# Designing a minibinder against GreA

The target was transcription elongation factor GreA from Chloroflexota.

Target sequence: MEAVTLTSEGYQELKAELSALQGERPGIADDIRKAAADKDFHENAPLDAAKDHQGMVEARIRQLETILKSAVVTTKKGDSAKVILGSTVTLQDLSSNEELRYTLVNPSEASPSKGKLSIDSPTGKALLSRRQGETIAVAAPAGTLHYRIARIDN

Starting binder: SAAEAEAKAGQIVEPAFLRIEVARRAGNRRELRRLIREYRELVREYKDSPEFMRVAREYFPNLPYP

Here is the predicted structure of the unmutated complex.
Amino acid sequence: MEAVTLTSEGYQELKAELSALQGERPGIADDIRKAAADKDFHENAPLDAAKDHQGMVEARIRQLETILKSAVVTTKKGDSAKVILGSTVTLQDLSSNEELRYTLVNPSEASPSKGKLSIDSPTGKALLSRRQGETIAVAAPAGTLHYRIARIDN
Amino acid sequence: SAAEAEAKAGQIVEPAFLRIEVARRAGNRRELRRLIREYRELVREYKDSPEFMRVAREYFPNLPYP
Repeated sequence: MEAVTLTSEGYQELKAELSALQGERPGIADDIRKAAADKDFHENAPLDAAKDHQGMVEARIRQLETILKSAVVTTKKGDSAKVILGSTVTLQDLSSNEELRYTLVNPSEASPSKGKLSIDSPTGKALLSRRQGETIAVAAPAGTLHYRIARIDN
Repeated sequence: SAAEAEAKAGQIVEPAFLRIEVARRAGNRRELRRLIREYRELVREYKDSPEFMRVAREYFPNLPYP
């Protein structure tokens, strides 16, 4: 497992997320129990949705535990991480609040459907050297798309 | 030039890709179908451009192409 470098604030944010997800477990188990009590399963049942939710939460918990176990916490101040080649960036679409996650790569490695955007692409160029919290604009025929950089993982 | 044609293709294809990804994550099936239809019309307009089609296949490897 490769070590992940985090700011102190980033480390604490991930710890808080892990704690919150662990706190959701009883409610998720209850949701599954209530959905499973429905004796007529001829439809797409709430049970499937509850189980999908559990799976997503447990997968995230495992990911966070792995990251935090191997994390290296930097004490540098004043220099926020910048988007660089190899950065994984979480973008929040400002019109829908949906989050997208992409890793910036060289053009030869680009595979946008697998989460790898070229640094030479319009969005890749707009992201380079930006910092967390900044908004970028991507021009499109139907108008300008606006994304906020919610997180940068180097 | 070929580089300019690829850059123009990226300006068209990437925004369509990002919108489709947002609609997919939101679970908005009606919007998703609309956006895919719009994109297929763009592909048809540029089907004779090798540079456009290369970029299109990079972003949407699983869609059928003419």

All structures here were predicted, and every verdict on binding was computed from them rather than measured.

## The first helix and the target's S121 to T123

Trial 1 changed the binder's G to A at position 10 and E to S at position 14, and was predicted to reduce affinity greatly. G10 had only grazed target P122, but E14 had hydrogen-bonded to target S121 and T123, including the T123 backbone. The variant could not be placed reliably, possibly because serine was too short to make those bonds.

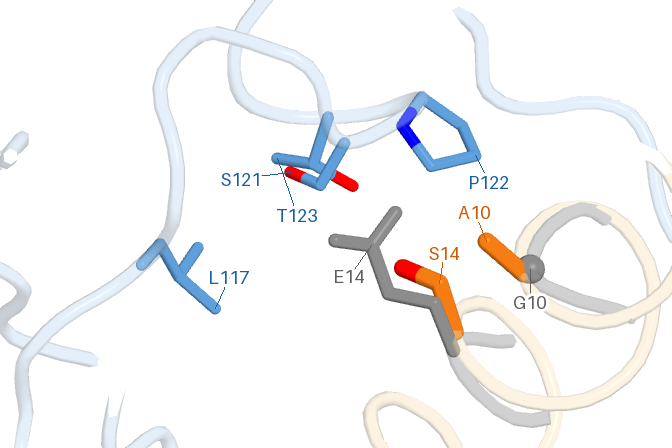
E to S at position 14 and G to A at position 10 near target S121, P122 and T123, with old side chains gray, new ones orange and target residues blue. Here and below, any dashes link polar atoms that lie close in one sampled model; only those that persist from model to model count as bonds in the text.

Trial 2, E to R at position 14 and E to D at position 58, gave a far poorer predicted binder than the running best, still the starting design. No dependable binding mode emerged. E58 had rested against target P112, but the likelier problem was arginine, which cannot accept a backbone hydrogen bond as glutamate can.

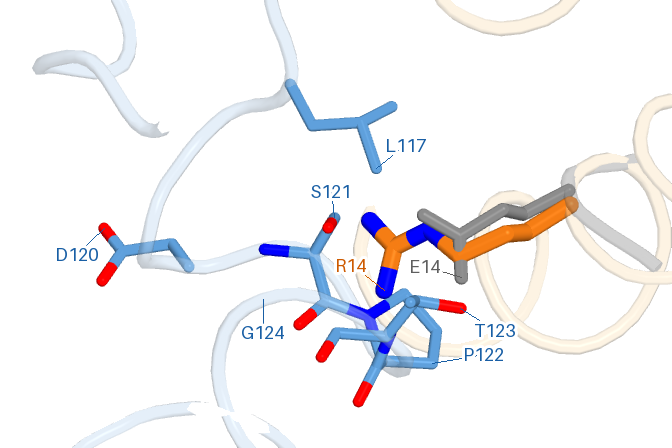
E to R at position 14, beside target D120, S121 and T123.

Trial 3 combined Q to P at position 11, F to W at position 17, L to E at position 18 and R to K at position 25. The bottom line was much poorer predicted binding, with an uncertain placement. Proline may have distorted the helix beside target P122, and glutamate would have put a charge where L18 had met target Y102 and Y147.

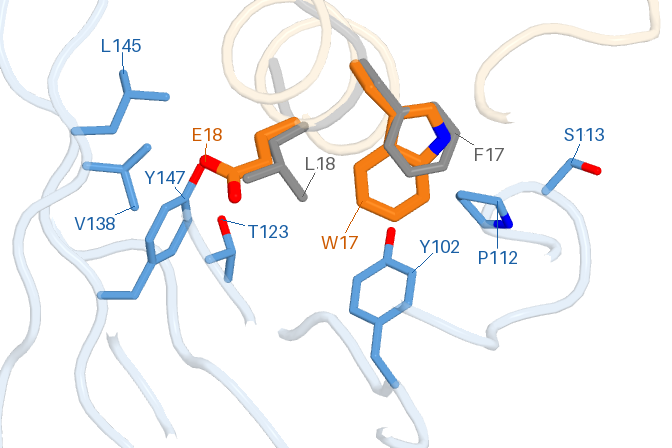
L to E at position 18 and F to W at position 17, near target Y102, P112 and Y147.

## The target's strands and the loop at P141 and A142

In trial 4, with R to H at position 19 and V to L at position 22, the modelled interaction gained strength over the running best. H19 kept arginine's contact with target L145 and added A142. L22 kept valine's contacts with target D93, E98 and L100 and also reached Y147, suggesting that the longer side chain filled this patch better. The binder shifted as well, so neither replacement could take sole credit. Both were carried forward.

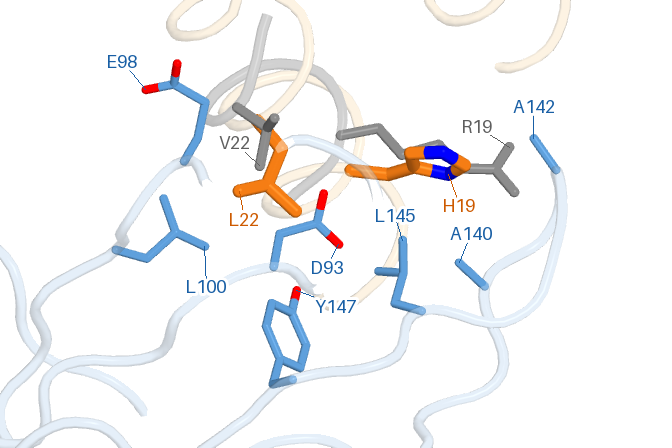
V to L at position 22 and R to H at position 19, with target L100, A142, L145 and Y147.

Trial 5, P to L at position 15 and R to L at position 25, was classed as strongly affinity-reducing in the prediction. P15 had nestled against target P122, V138 and A140, while R25 had hydrogen-bonded to the backbone of target E99. A leucine side chain cannot make that bond, which may partly explain why no convincing complex emerged.

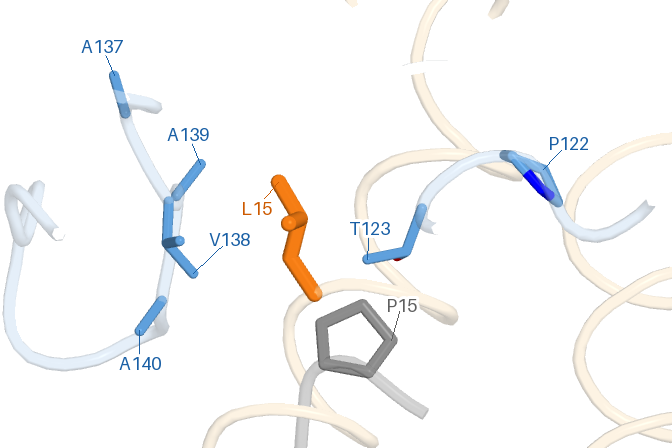
P to L at position 15, near target P122, V138 and A140.

Trial 6 made four replacements: E to T at position 14, F to M at position 17, and E to D at positions 38 and 58. The variant was expected to bind far more weakly than the running best, and its position was unresolved. Threonine probably could not reproduce glutamate's bonds to target T123, and methionine removed the ring that had lain against target P112.

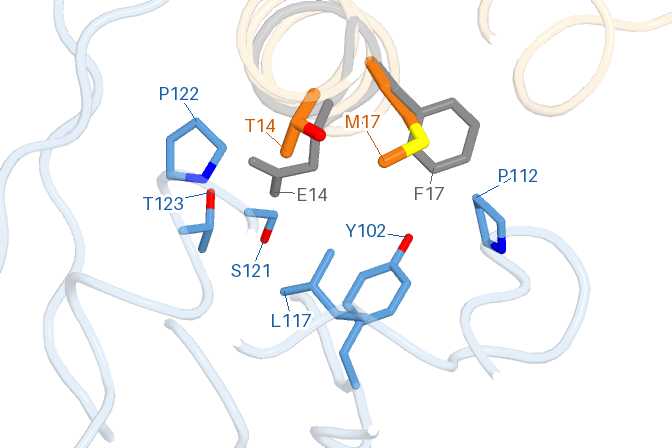
E to T at position 14 and F to M at position 17, near target P112 and T123.

Trial 7 introduced L to K at position 18, H to F at position 19, L to E at position 42 and E to Q at position 58. Predicted binding fell steeply, leaving no trustworthy arrangement. L18 had touched target L100, Y102 and T123, and L42 had touched target P141, so charging these largely nonpolar contacts was a plausible cause.

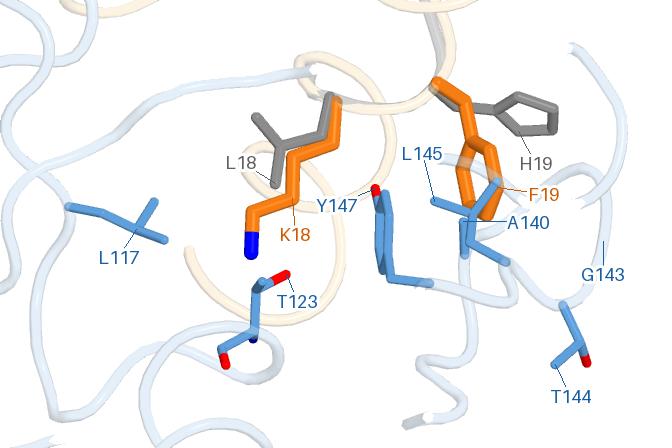
L to K at position 18 and H to F at position 19, near target T123, L145 and Y147.

With E to N at position 14, P to L at position 15, H to L at position 19 and E to M at position 58, trial 8 lost much of the running best's modelled strength. Its contacts could not be read reliably. The replacements removed the carboxylate at target T123 and altered the side chains facing target A140 and L145, any of which could have mattered.

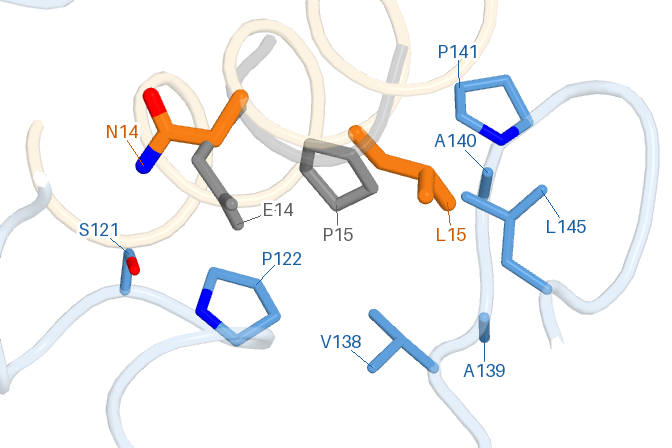
P to L at position 15 and E to N at position 14, near target S121, P122 and A140.

Trial 9 paired P to L at position 15 with R to V at position 34, and was computed to be sharply affinity-reducing. The binder found no clear seat. Because R34 had only brushed target A142, suspicion fell on branched leucine fitting badly beside target V138 and A140, although valine might also have weakened the binder's second helix.

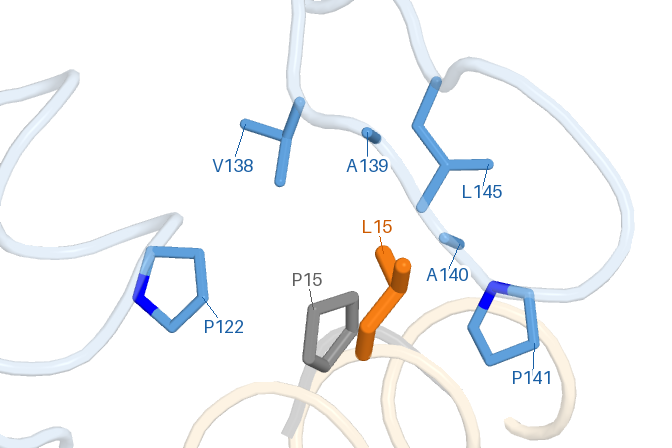
P to L at position 15, with target V138, A140 and P141.

Trial 10 changed P to A at position 15, F to M at position 17, L to F at position 18 and E to R at position 38, giving a much poorer predicted binder than the running best. With no credible complex to inspect, one guess was that alanine offered too little surface to target A140 while rigid phenylalanine crowded target L100 and T123.

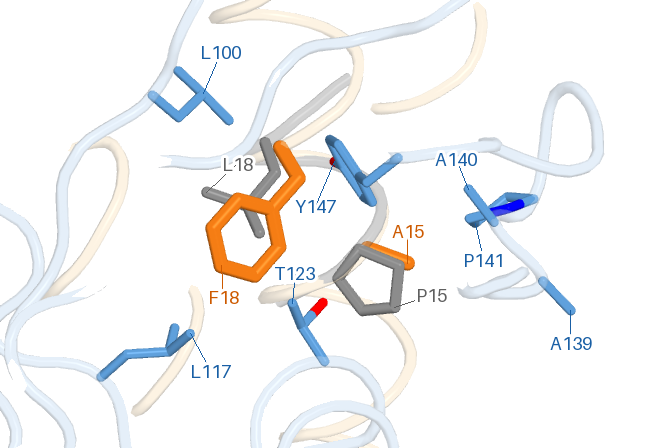
L to F at position 18 and P to A at position 15, near target L100, T123 and A140.

The bottom line on trial 11, I to F at position 12 and P to E at position 15, was far poorer predicted binding. In a shifted complex, F12 leaned on target P141, and E15 traded proline's contacts with target P122 and V138 for P141 and A142, including a backbone hydrogen bond. These reasonable-looking contacts did not readily explain so large a drop.

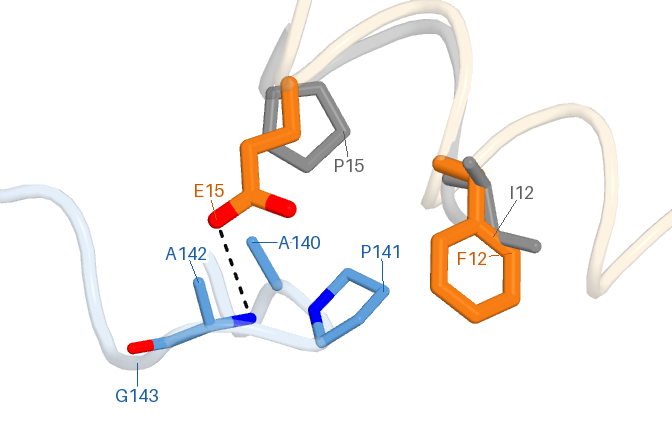
P to E at position 15 and I to F at position 12, with target A140, P141 and A142.

In trial 12, E to R at position 14 and P to K at position 15 left the modelled interaction far weaker than that of the running best. The binder sat differently: R14 formed salt bridges with target D93 and E98, and K15 lay against target L100. The new charge pairs apparently did not compensate for abandoning target T123.

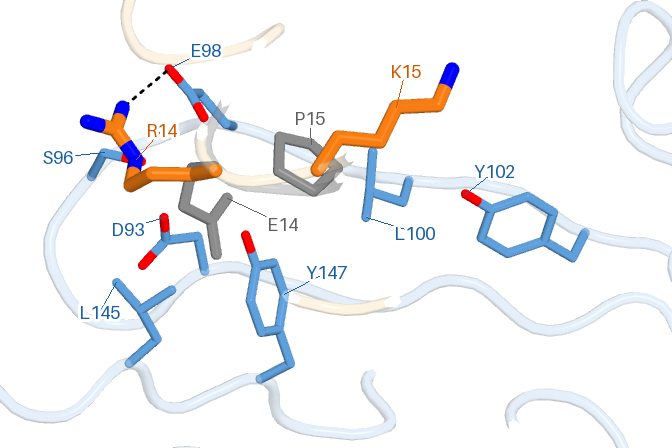
E to R at position 14 and P to K at position 15, with target D93, E98 and L100.

Trial 13, Q to W at position 11 and R to V at position 34, was predicted to cut affinity severely. W11 touched target P122 as glutamine had, while V34 made no lasting target contact. The binder shifted, and its P15 lost target P122 and V138, perhaps because the bulky indole displaced the helix.

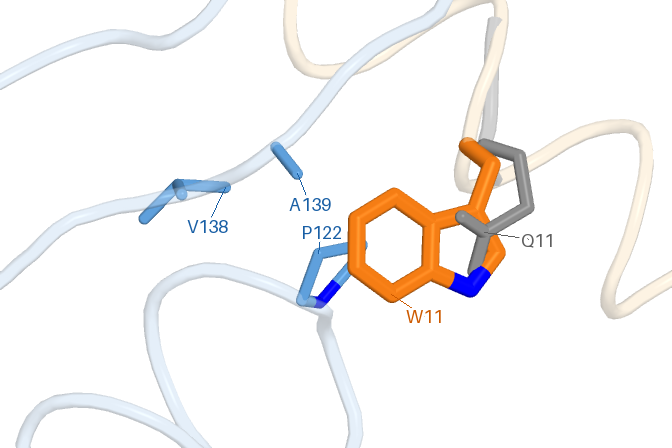
Q to W at position 11, beside target P122, V138 and A139.

Trial 14, G to L at position 10 and P to Y at position 15, gave a better predicted binder than the running best. L10 settled against target P122, which glycine had scarcely reached. Y15 gave up target P122 and V138 but spread across A140, A142, G143 and L145. With the accompanying shift, binder E14 regained a hydrogen bond to target S121 lost in trial 4.

A flat ring may have suited this loop better than the side chains tried earlier, with L10 covering the site proline vacated. Replacing glycine and proline could also have steadied the helix. Both replacements were kept.

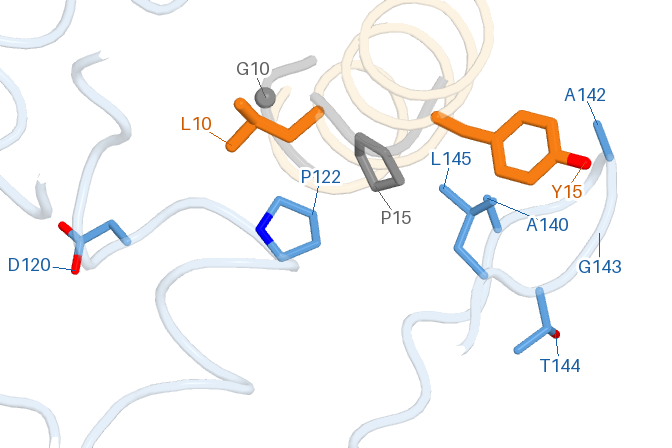
P to Y at position 15 and G to L at position 10, with target P122, A140, A142 and L145.

## The binder's second helix

For trial 15, E to R at positions 41 and 45, the bottom line was essentially unchanged predicted binding. Neither position held a steady target contact before or after, which probably explained why reversing their charges mattered so little. The replacements were not kept.

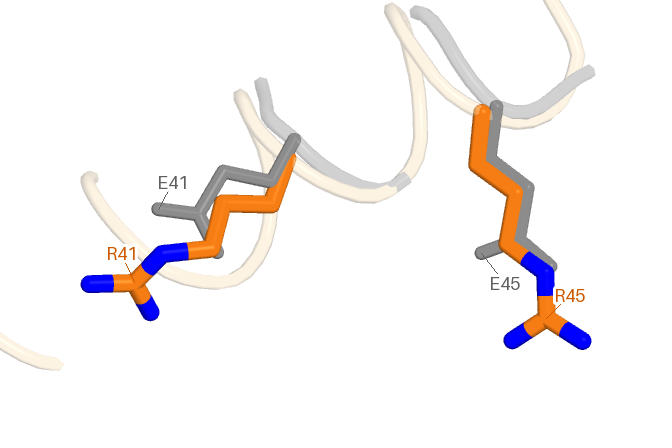
E to R at positions 41 and 45, with no target residue near enough to draw.

## Around the target's Y102 and P112

Trial 16 combined E to D at position 14, F to Y at position 17, L to Y at position 22 and A to K at position 26. The modelled interaction lost a great deal of strength and had no well-defined geometry. Aspartate kept the charge but may have fallen short of target S121 and T123, while tyrosine may have crowded leucine's site at target D93, E98 and L100.

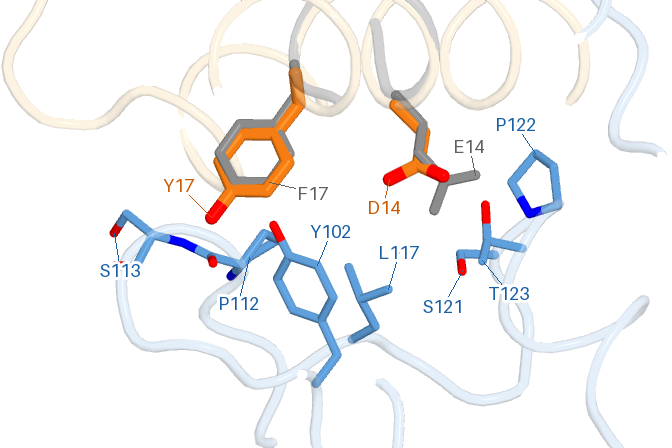
E to D at position 14 and F to Y at position 17, near target Y102, P112, S121 and T123.

Trial 17, F to Y at position 17 and L to F at position 22, was computed to be affinity-reducing. Y17 added hydrogen bonds to target Y102 and the P112 backbone but lost S113. F22 kept leucine's contacts and added target E99 and Y147. The richer contacts did not explain the loss; stripping water from the hydroxyl or fitting the larger ring may have carried a cost.

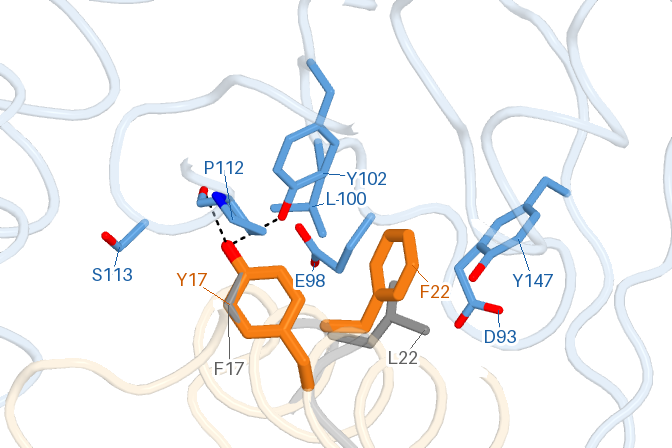
L to F at position 22 and F to Y at position 17, with target L100, Y102, P112 and Y147.

Trial 18 changed Y to H at position 15, F to S at position 17, L to F at position 22 and Y to R at position 59. It was expected to bind far worse than the running best and could not be positioned with confidence. Binder F17 and Y59 had both pressed against target P112, so losing both rings probably removed favorable aromatic packing on proline.

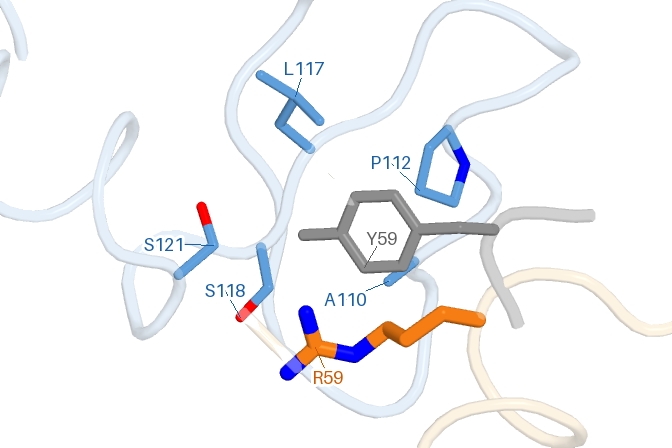
Y to R at position 59, near target A110, P112 and L117.

Trial 19 brought L to E at position 10, L to M at position 18, H to R at position 19 and E to R at position 58. The result was improved predicted binding. E10 kept target P122 and added S121. M18 retained target Y102 and L145 and extended to L117 and T123, whereas R19 and R58 only skimmed the target. Flexible methionine plausibly filled its site better, but no variant isolated it. All four replacements were kept.

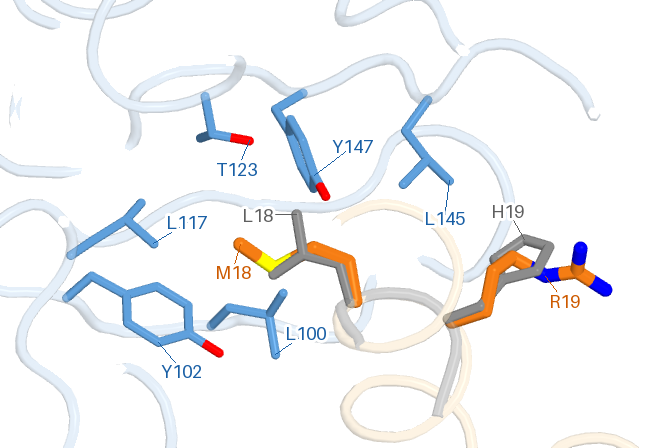
L to M at position 18 and H to R at position 19, with target Y102, L117, T123 and L145.

## The whole interface

The best design came from trial 19 and also carried the replacements of trials 4 and 14. It was predicted to bind far better than the start, with a confidently modelled interface.

Final binder: SAAEAEAKAEQIVEYAFMRIELARRAGNRRELRRLIREYRELVREYKDSPEFMRVARRYFPNLPYP

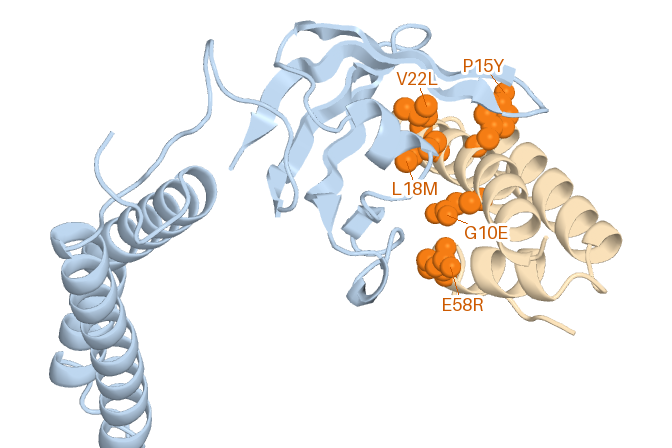
The final complex, with the target pale blue, the binder pale orange and side chains that differ from the start as orange spheres.

The predictions favored an interface carried by the binder's first helix, with glutamate at position 14 hydrogen-bonding to target S121 and T123. Around it, they favored tyrosine at 15 across target A140 to L145, phenylalanine at 17 against target Y102 and P112, flexible nonpolar methionine at 18, and medium-sized leucine at 22 against target L100. Position 10 accommodated either leucine or glutamate on target P122. Binder R25 bonded to the target's E99 backbone, and binder Y59 and P61 rested on target P112 and S113.

They disfavored every variant that replaced E14 or F17, as well as those with a charge at 15 or 18, leucine at 15, or an aromatic ring at 22. Added hydrogen bonds or salt bridges were no guarantee of better predicted binding. Because replacements always came in groups, each of these preferences for a single position remains an inference.